The target is primosomal replication protein N from Chitinilyticum.

Target sequence: MRNRILLEGILDTVLTLRQTPAGIPIVEGELLHESEQHEAGLTRKVKCVVKIVVIGKPAEQFCRIPVHSTVRCKGFLAALNHRQPDRLVMHIDEYEFSESRKDHVPT

Starting antibody Fv, numbered sequentially along VH and along VL: VH: QVQLQQSGAELVKPGASVKLSCKASGYTGDFHVMQWVKQRPGQGLEWIGEIIPQFELANYNQKFKGKATLTVDTSSSTAYMQLSSLTSEDSAVYYCANYRRHFEYWGQGTTLTVSS VL: DVVMTQTPLSLPVSLGDQASISCRSSQSLDGYLLPNQVHWYLQKPGQSPKLLIYKVSNRASGVPDRFSGSGSGTDFTLKISRVEAEDLGVYFCSQGTHTPLTFGGGTKLEIK

Modelled complex:
């Protein structure tokens, strides 16, 4: 069965980096998504937070993406762990990003 | 207390396959990894690979791709290593080791003897 | 693969002596994500290995303070300030900075 997800959102939280003893990086975080969707003939605003994980080679660069960057992600959905099969996480294997503007942040 | 209990010694013929087990107990929460290591008599240690039970993701030493297959049954907290197409060079003690943060526990080892 | 070269292969000592074991990597372990992932293990006869030192210099739980580790890059050292009988066995270093994880060949610490 196919399991392929496309999602665009903002990295609005600090990424958590972990590593295995053999050096496999694991990056965890959350993606803030906002969009307009058409459903049942109506336009509806969608806002959600999606838990994400990046494992292995892609994680090496992903962990450097600045906070507030917009990221376009491809990957698949899986359970958070076997005890919480209804808690989902997006495993990202492909992504592109663009930095948000930083010069308007008050000091 | 964390414990890793490995399956018993195996005596097998060349060309066969064997499945070794490693049952973990005494762990709570937190990220962990199960590693597998080979030690021939009087020799050093060779890393075979690791499995991350949370993601069921195995990472192999290239030398053991096609030889070893790592799996896990998270409901029983048991990791498995299948060794295929056995030869006398596969005769060794095989260890599992569980890493969680900065703690690392080793199983007692499983002796595999491949003999005609 | 990163080769971890341990010296000496055998280290005869008297109880109470200081012991020093060297581990040298074939590649620098000063990495971006996983710098200096060097660990030290002791394997006593008939037993599985046990972690002594992780990430160069951190003692594992229950390891006496007579054990210390140091180093960076390609050069790593385990020191035992006063050898006790319980310290005898084979010592291994390992590196996890580069895949695959690799071990040194071992150093046998034994009584003269």
């Amino acid at each position: 069965m196919r399991n392929r997800i496309l999602l665009e959102g903002i990295l609005d939280t600090v990424l958590t980096l972990r590593q295995t003893p053999a050096g496999i990086p694991i990056v965890e975080g959350e993606l803030l998504h906002e969009s307009e969707q058409h459903e049942a003939g109506l336009t509806r605003k969608v806002k959600c937070v999606v838990k994400i994980v990046v494992i292995g080679k892609p994680a090496e660069q992903f962990c450097r993406i600045p906070v507030h960057s917009t990221v376009r992600c491809k990957g698949f959905l899986a359970a958070l762990n076997h005890r919480q099969p209804d808690r989902l996480v997006m495993h990202i294997d492909e992504y592109e990003f663009s930095e948000s503007r930083k010069d308007h942040v008050p000091t | 207390q964390v414990q890793l209990q490995q399956s018993g010694a195996e005596l097998v013929k060349p060309g066969a396959s064997v499945k070794l087990s490693c049952k973990a107990s005494g762990y709570t929460g937190d990220f962990h990894v199960m590693q597998w290591v080979k030690q021939r008599p009087g020799q050093g240690l060779e890393w075979i690979g690791e499995i991350i039970p949370q993601f069921e993701l195995a990472n192999y030493n290239q030398k053991f791709k096609g030889k070893a297959t790592l799996t896990v049954d998270t409901s029983s907290s048991t990791a498995y290593m299948q060794l295929s197409s056995l030869t006398s060079e596969d005769s060794a003690v095989y260890y599992c080791a569980n890493y969680r943060r900065h703690f690392e526990y080793w199983g007692q080892g499983t002796t595999l003897t491949v003999s005609s | 693969d990163v080769v971890m070269t341990q010296t000496p292969l055998s280290l005869p000592v008297s109880l109470g002596d200081q012991a020093s074991i060297s581990c040298r990597s074939s590649q620098s372990l000063d990495g971006y994500l996983l710098p200096n992932q060097v660990h030290w293990y002791l394997q006593k006869p008939g037993q599985s290995p046990k972690l002594l030192i992780y990430k160069v210099s951190n003692r594992a739980s229950g390891v006496p303070d007579r054990f210390s580790g140091s180093g960076s890059g390609t050069d790593f050292t385990l020191k035992i300030s006063r050898v006790e009988a319980e310290d005898l066995g084979v010592y291994f270093c390992s590196q996890g900075t580069h895949t695959p994880l690799t071990f040194g060949g071992g150093t046998k610490l034994e009584i003269k």

All structures here are models, and every statement about binding is a prediction drawn from a modelled interface, not a measurement.

## Variant 1: VH 52 and 57

With VH Ile52→Phe and VH Leu57→Met, both in CDR-H2, computed binding goes down. Neither the starting antibody nor this variant docks convincingly, so there are no reliable contacts to explain the drop. The starting sequence remains the working design.

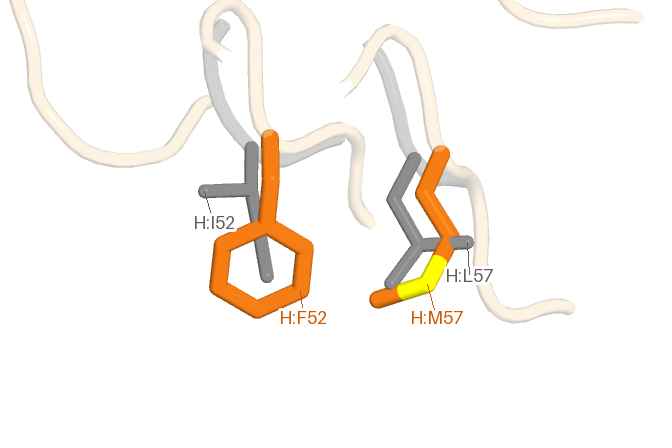
VH Ile52→Phe and Leu57→Met, with the old binder overlaid on the new pose, old side chains gray and new ones orange; target residues, blue elsewhere, are too distant to appear. In every panel, a dashed line is a polar contact in that particular model; the discussion ignores those that don't recur across predictions.

## Variant 2: VH 57 and VL 34

Combining VH Leu57→Phe with VL Leu34→Phe is predicted to stabilize the complex greatly. A well-defined pose now emerges. VH Phe57 rests against the target's Ile55, while VL Phe34, in CDR-L1, lies against its Leu17, Gln19, Gly23 and Pro25.

Aromatic rings offer broader, more rigid surfaces than leucine, which plausibly suits these largely nonpolar patches. The gain belongs to the pair, and both mutations enter the working design.

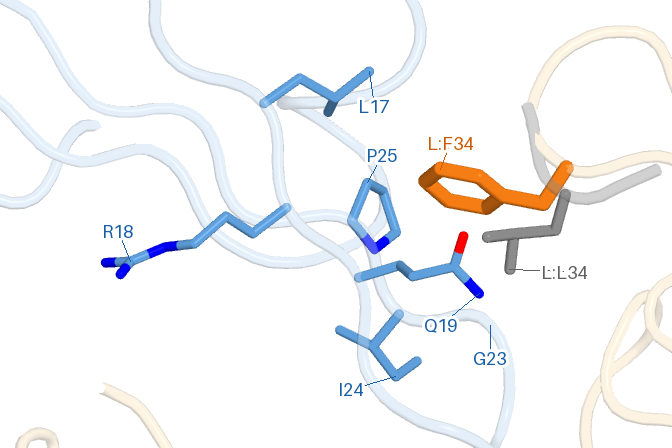
VL Leu34→Phe beside target Leu17, Arg18, Gln19, Gly23, Ile24 and Pro25.

## Variant 3: VH 31

VH Phe31→Tyr, in CDR-H1, sends computed binding down. The phenylalanine packs against the target's Arg18 and Ile26. Tyrosine keeps that packing and adds a hydrogen bond to the backbone of target Gln19, so the contacts alone do not explain the loss. Perhaps the bond fails to repay the cost of stripping water from the hydroxyl. Phe31 stays.

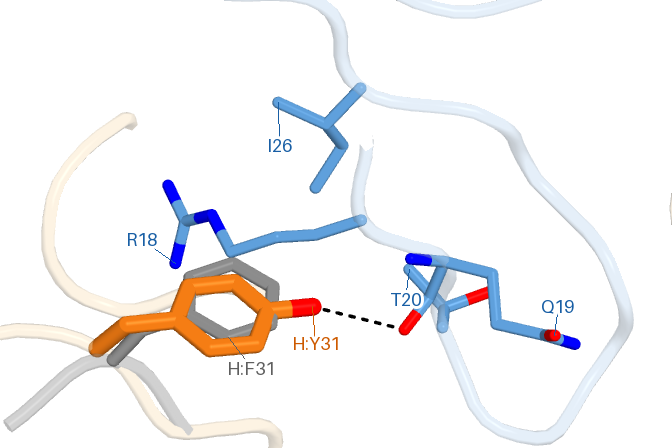
VH Phe31→Tyr with target Arg18, Gln19, Thr20 and Ile26.

## Variant 4: VH 52 and 99

The pair VH Ile52→Val and VH Tyr99→His is predicted to destabilize the complex severely. In the working design, VH Ile52 sits against target Thr20 and Ile26, and VH Tyr99, in CDR-H3, against target Pro21. The variant has no dependable pose.

Valine is a carbon shorter and histidine is a smaller, more polar ring, so either could loosen the packing. Neither is kept.

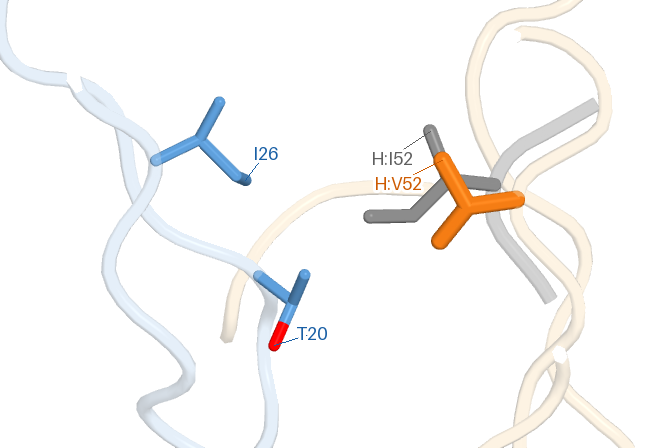
VH Ile52→Val, overlaid on the earlier design's pose, near target Thr20 and Ile26.

## Variant 5: VH 55 and VL 96

When VH Phe55→Tyr is joined by VL Gly96→Lys, computed binding falls sharply. VH Phe55 normally lies on the target's strand residues Val53, Ile55 and His91, and VL Gly96, in CDR-L3, makes a backbone-to-backbone hydrogen bond with target Gly23.

The mutated antibody cannot be placed with confidence. A hydroxyl may be unwelcome on that mostly hydrophobic patch, or lysine may crowd the close approach of the backbones. The working design is unchanged.

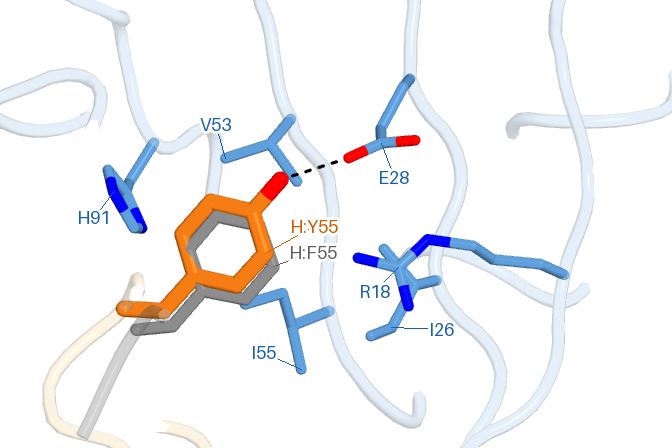
VH Phe55→Tyr among target Arg18, Ile26, Glu28, Val53, Ile55 and His91.

## Variant 6: VH 50 and VL 32

VH Glu50→Leu together with VL Tyr32→Asn is predicted to be strongly destabilizing. VH Glu50 hydrogen-bonds to target Thr20 and to the backbone of Ala22, and packs against both. VL Tyr32 hydrogen-bonds to the backbone of target Glu60 and leans on Arg64.

No clear binding mode survives. Leucine's side chain cannot hydrogen-bond, and asparagine lacks tyrosine's reach, but this variant cannot separate the two effects. Both mutations are dropped.

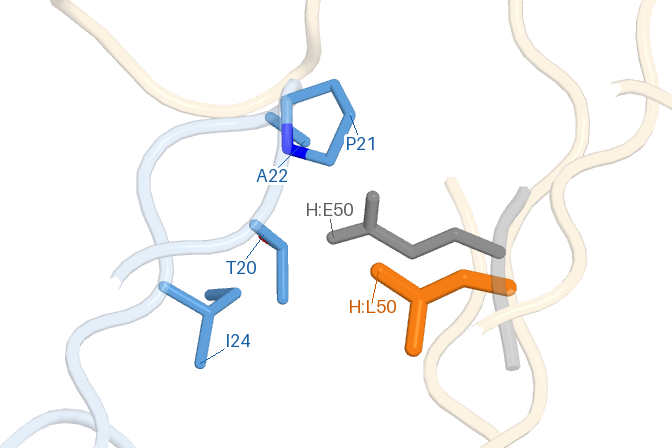
VH Glu50→Leu, overlaid on the earlier design's pose, beside target Thr20, Pro21, Ala22 and Ile24.

## Variant 7: VL 34

On its own, VL Phe34→His brings computed binding far down. The phenylalanine's seat on target Leu17, Gln19, Gly23 and Pro25 gives way to an uncertain pose. Histidine is also flat and aromatic, so the site probably needs the size and hydrophobicity of a phenyl ring as well as its shape. Phe34 is retained.

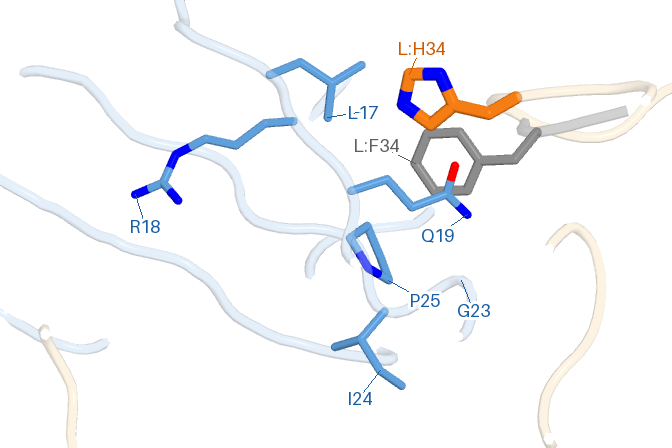
VL Phe34→His with target Leu17, Arg18, Gln19, Gly23, Ile24 and Pro25.

## Variant 8: VL 33

A large predicted destabilization follows VL Leu33→Asp. The leucine packs against target Leu17, Pro25 and Glu60. Aspartate still touches Leu17 and gains a salt bridge to target Arg64, but gives up Pro25 and Glu60, and neighbouring VL Phe34 loses Pro25 too.

The ion pair seems poor compensation for uncovering the proline, and a negative charge near Glu60 may add to the cost. The working design keeps leucine.

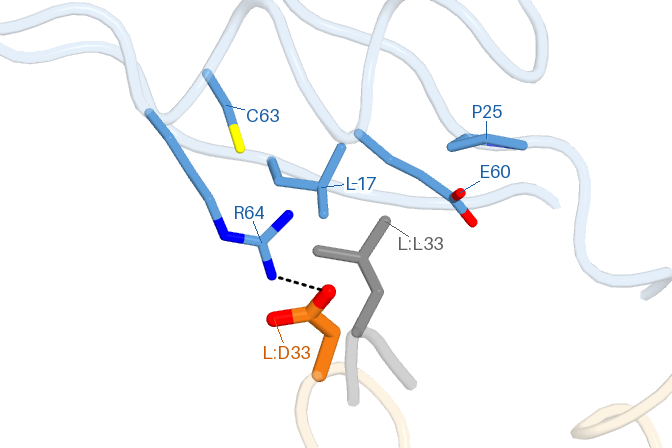
VL Leu33→Asp near target Leu17, Pro25, Glu60, Cys63 and Arg64.

## Variant 9: VL 99

Computed binding goes up with VL Thr99→Asn, in CDR-L3. The threonine hydrogen-bonds to the backbone of target Ala22. Asparagine bonds to that backbone through its own main chain and also packs against target Ile24, which VH Phe57 now reaches as well.

The benefit may therefore come from a small resettling that encloses Ile24 between VH and VL. Asn99 joins the working design.

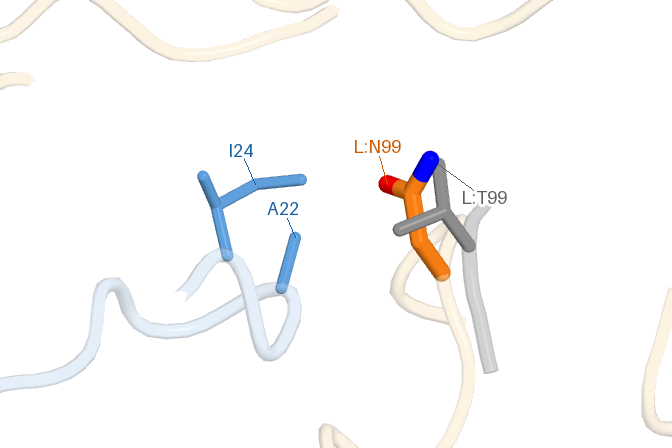
VL Thr99→Asn beside target Ala22 and Ile24.

## Variant 10: VH 50 and 57

Making VH Glu50→Val and VH Phe57→Leu together is predicted to destabilize the complex heavily, and the docking becomes unreliable. Valine cannot supply the glutamate's hydrogen bonds to target Thr20 and Ala22. Leucine, the starting residue at 57, offers less surface than the ring that covers target Ile24 and Ile55.

Both replacements of Glu50 so far have come with a second mutation, so its importance is likely but not isolated. Neither change is carried forward.

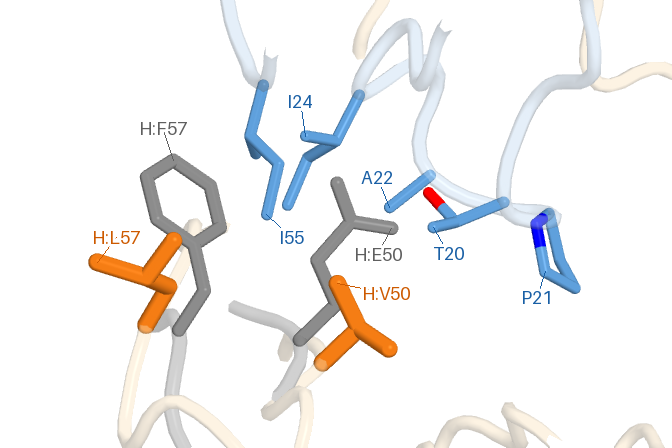
VH Glu50→Val and Phe57→Leu with target Thr20, Pro21, Ala22, Ile24 and Ile55.

## Variant 11: VH 99

After VH Tyr99→Gly, computed binding drops steeply. The ring that lay against target Pro21 is gone, and the model no longer settles on a pose. Aromatic rings pack well on proline, and glycine probably leaves a gap while making CDR-H3 more flexible. Tyr99 remains.

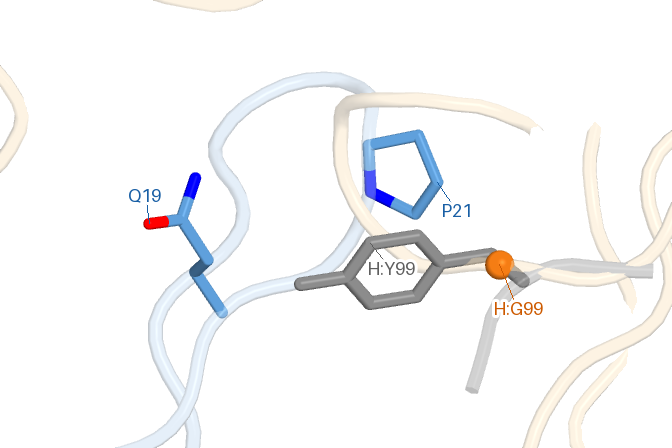
VH Tyr99→Gly, overlaid on the earlier design's pose, near target Gln19 and Pro21.

## Variant 12: VL 101

VL Leu101→Arg, in CDR-L3, is predicted to destabilize the complex markedly. The leucine contacts target Pro21 and Ala22, at the tip of the loop held between VH and VL, whereas the arginine variant has no trustworthy placement. A long, charged side chain is probably hard to accommodate against that small nonpolar surface. Leucine stays.

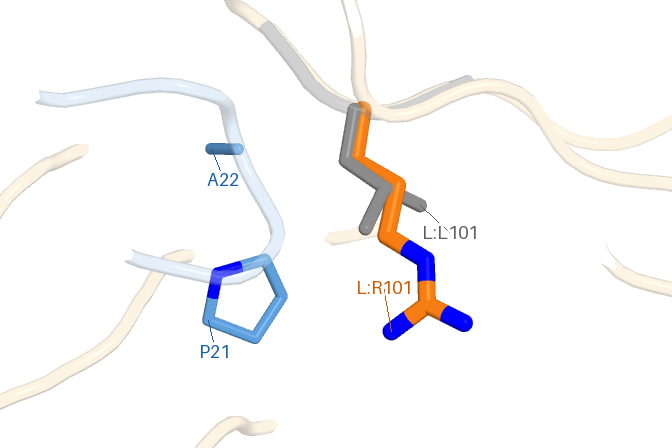
VL Leu101→Arg, overlaid on the earlier design's pose, beside target Pro21 and Ala22.

## Variant 13: VH 99 and VL 96

With VH Tyr99→Phe and VL Gly96→Ala, computed binding goes down a long way. The changes remove only a hydroxyl from the ring on target Pro21 and add only a methyl to the residue bonded to target Gly23, yet the pose becomes uncertain.

The hydroxyl may have a role the contacts do not reveal, or VL 96 may have no room for a side chain. The cause is unresolved, and both mutations are set aside.

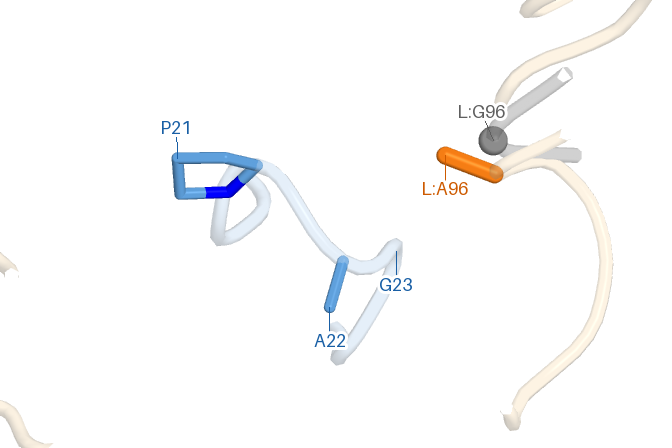
VL Gly96→Ala next to target Pro21, Ala22 and Gly23.

## Variant 14: VH 99

The model predicts a major destabilization for VH Tyr99→Leu. Although leucine is bulky and hydrophobic, it yields no convincing pose in place of tyrosine's packing on target Pro21. Taken with the glycine result, this suggests that nonpolar bulk is not enough, and that the ring, its hydroxyl or both matter. The working design keeps tyrosine.

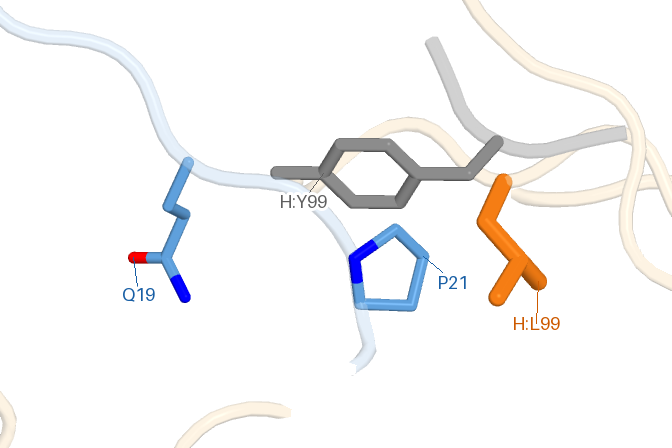
VH Tyr99→Leu, overlaid on the earlier design's pose, near target Gln19 and Pro21.

## Variant 15: VH 103 and VL 32

Pairing VH Phe103→Leu with VL Tyr32→Glu raises computed binding. VH 103, in CDR-H3, has no consistent target contact as either residue. VL Glu32 has none either, giving up tyrosine's hydrogen bond to target Glu60 and its packing on Arg64, and VL Leu33 also leaves Glu60.

The contacts do not explain the gain. Longer-range attraction to Arg64 or an adjustment beneath CDR-H3 is possible, but neither mutation can be credited alone. Both are kept. Tyr32 appears dispensable here, which points tentatively to VH Glu50→Leu as the problem in variant 6.

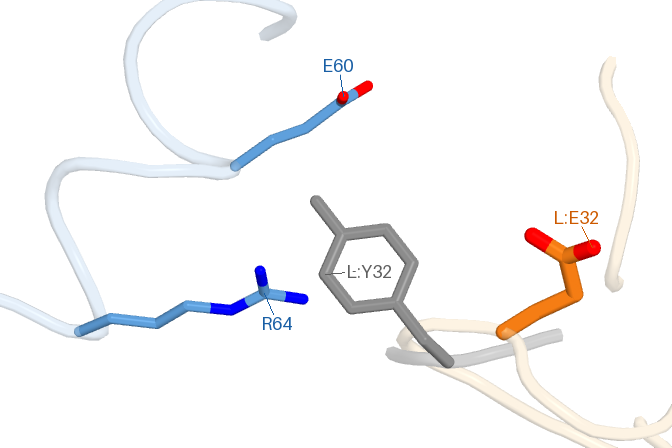
VL Tyr32→Glu with target Glu60 and Arg64.

## The resulting design

Variant 15 is the best overall, with a confidently modelled interface and computed binding far above that of the start. It carries VH Leu57→Phe and Phe103→Leu, and VL Tyr32→Glu, Leu34→Phe and Thr99→Asn.

Final sequence: VH: QVQLQQSGAELVKPGASVKLSCKASGYTGDFHVMQWVKQRPGQGLEWIGEIIPQFEFANYNQKFKGKATLTVDTSSSTAYMQLSSLTSEDSAVYYCANYRRHLEYWGQGTTLTVSS VL: DVVMTQTPLSLPVSLGDQASISCRSSQSLDGELFPNQVHWYLQKPGQSPKLLIYKVSNRASGVPDRFSGSGSGTDFTLKISRVEAEDLGVYFCSQGTHNPLTFGGGTKLEIK

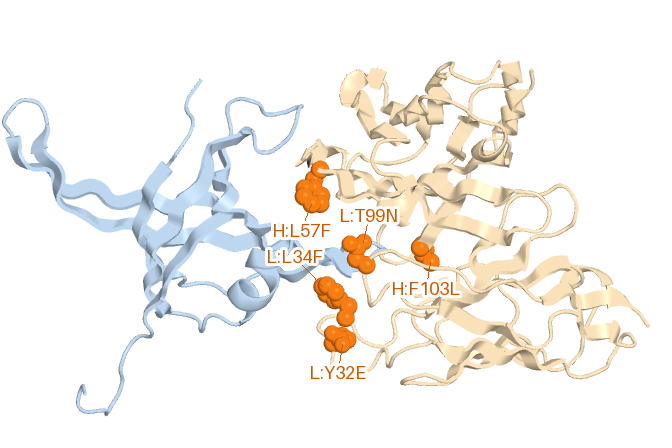
The whole final complex, with the target pale blue, the binder pale orange and side chains that differ from the start as orange spheres.

## What this target wants

The predictions favor a binder that wraps the target's Leu17 to Ile26 segment and closely encloses the Pro21–Ala22 loop tip. That tip is best served by tyrosine at VH 99 and nonpolar leucine at VL 101, alongside VH Val33, Gln35 and Trp47. Hydrogen bonds fix its position: VH Glu50 to Thr20 and Ala22, VL Gln37 to Gln19, and the backbones of VL Asn99 and Gly96 to Ala22 and Gly23.

On either side, the models favor hydrophobic cover. VL Leu33 and Phe34 lie over target Leu17 and Pro25, VH Phe31 and Ile52 over Ile26, and VH Phe55 and Phe57 over the patch around Ile55. The case for VH 50, 52, 55 and 57 and VL 96 is less direct, since they change only in pairs.

The predictions disfavor charge at VL 33 or 101, more polar rings at VH 31 or VL 34, and removing the aromatic ring at VH 99. Contacts with target Glu60 and Arg64 look optional, and a new hydrogen bond or salt bridge is no guarantee of better computed binding, especially when it costs nonpolar packing.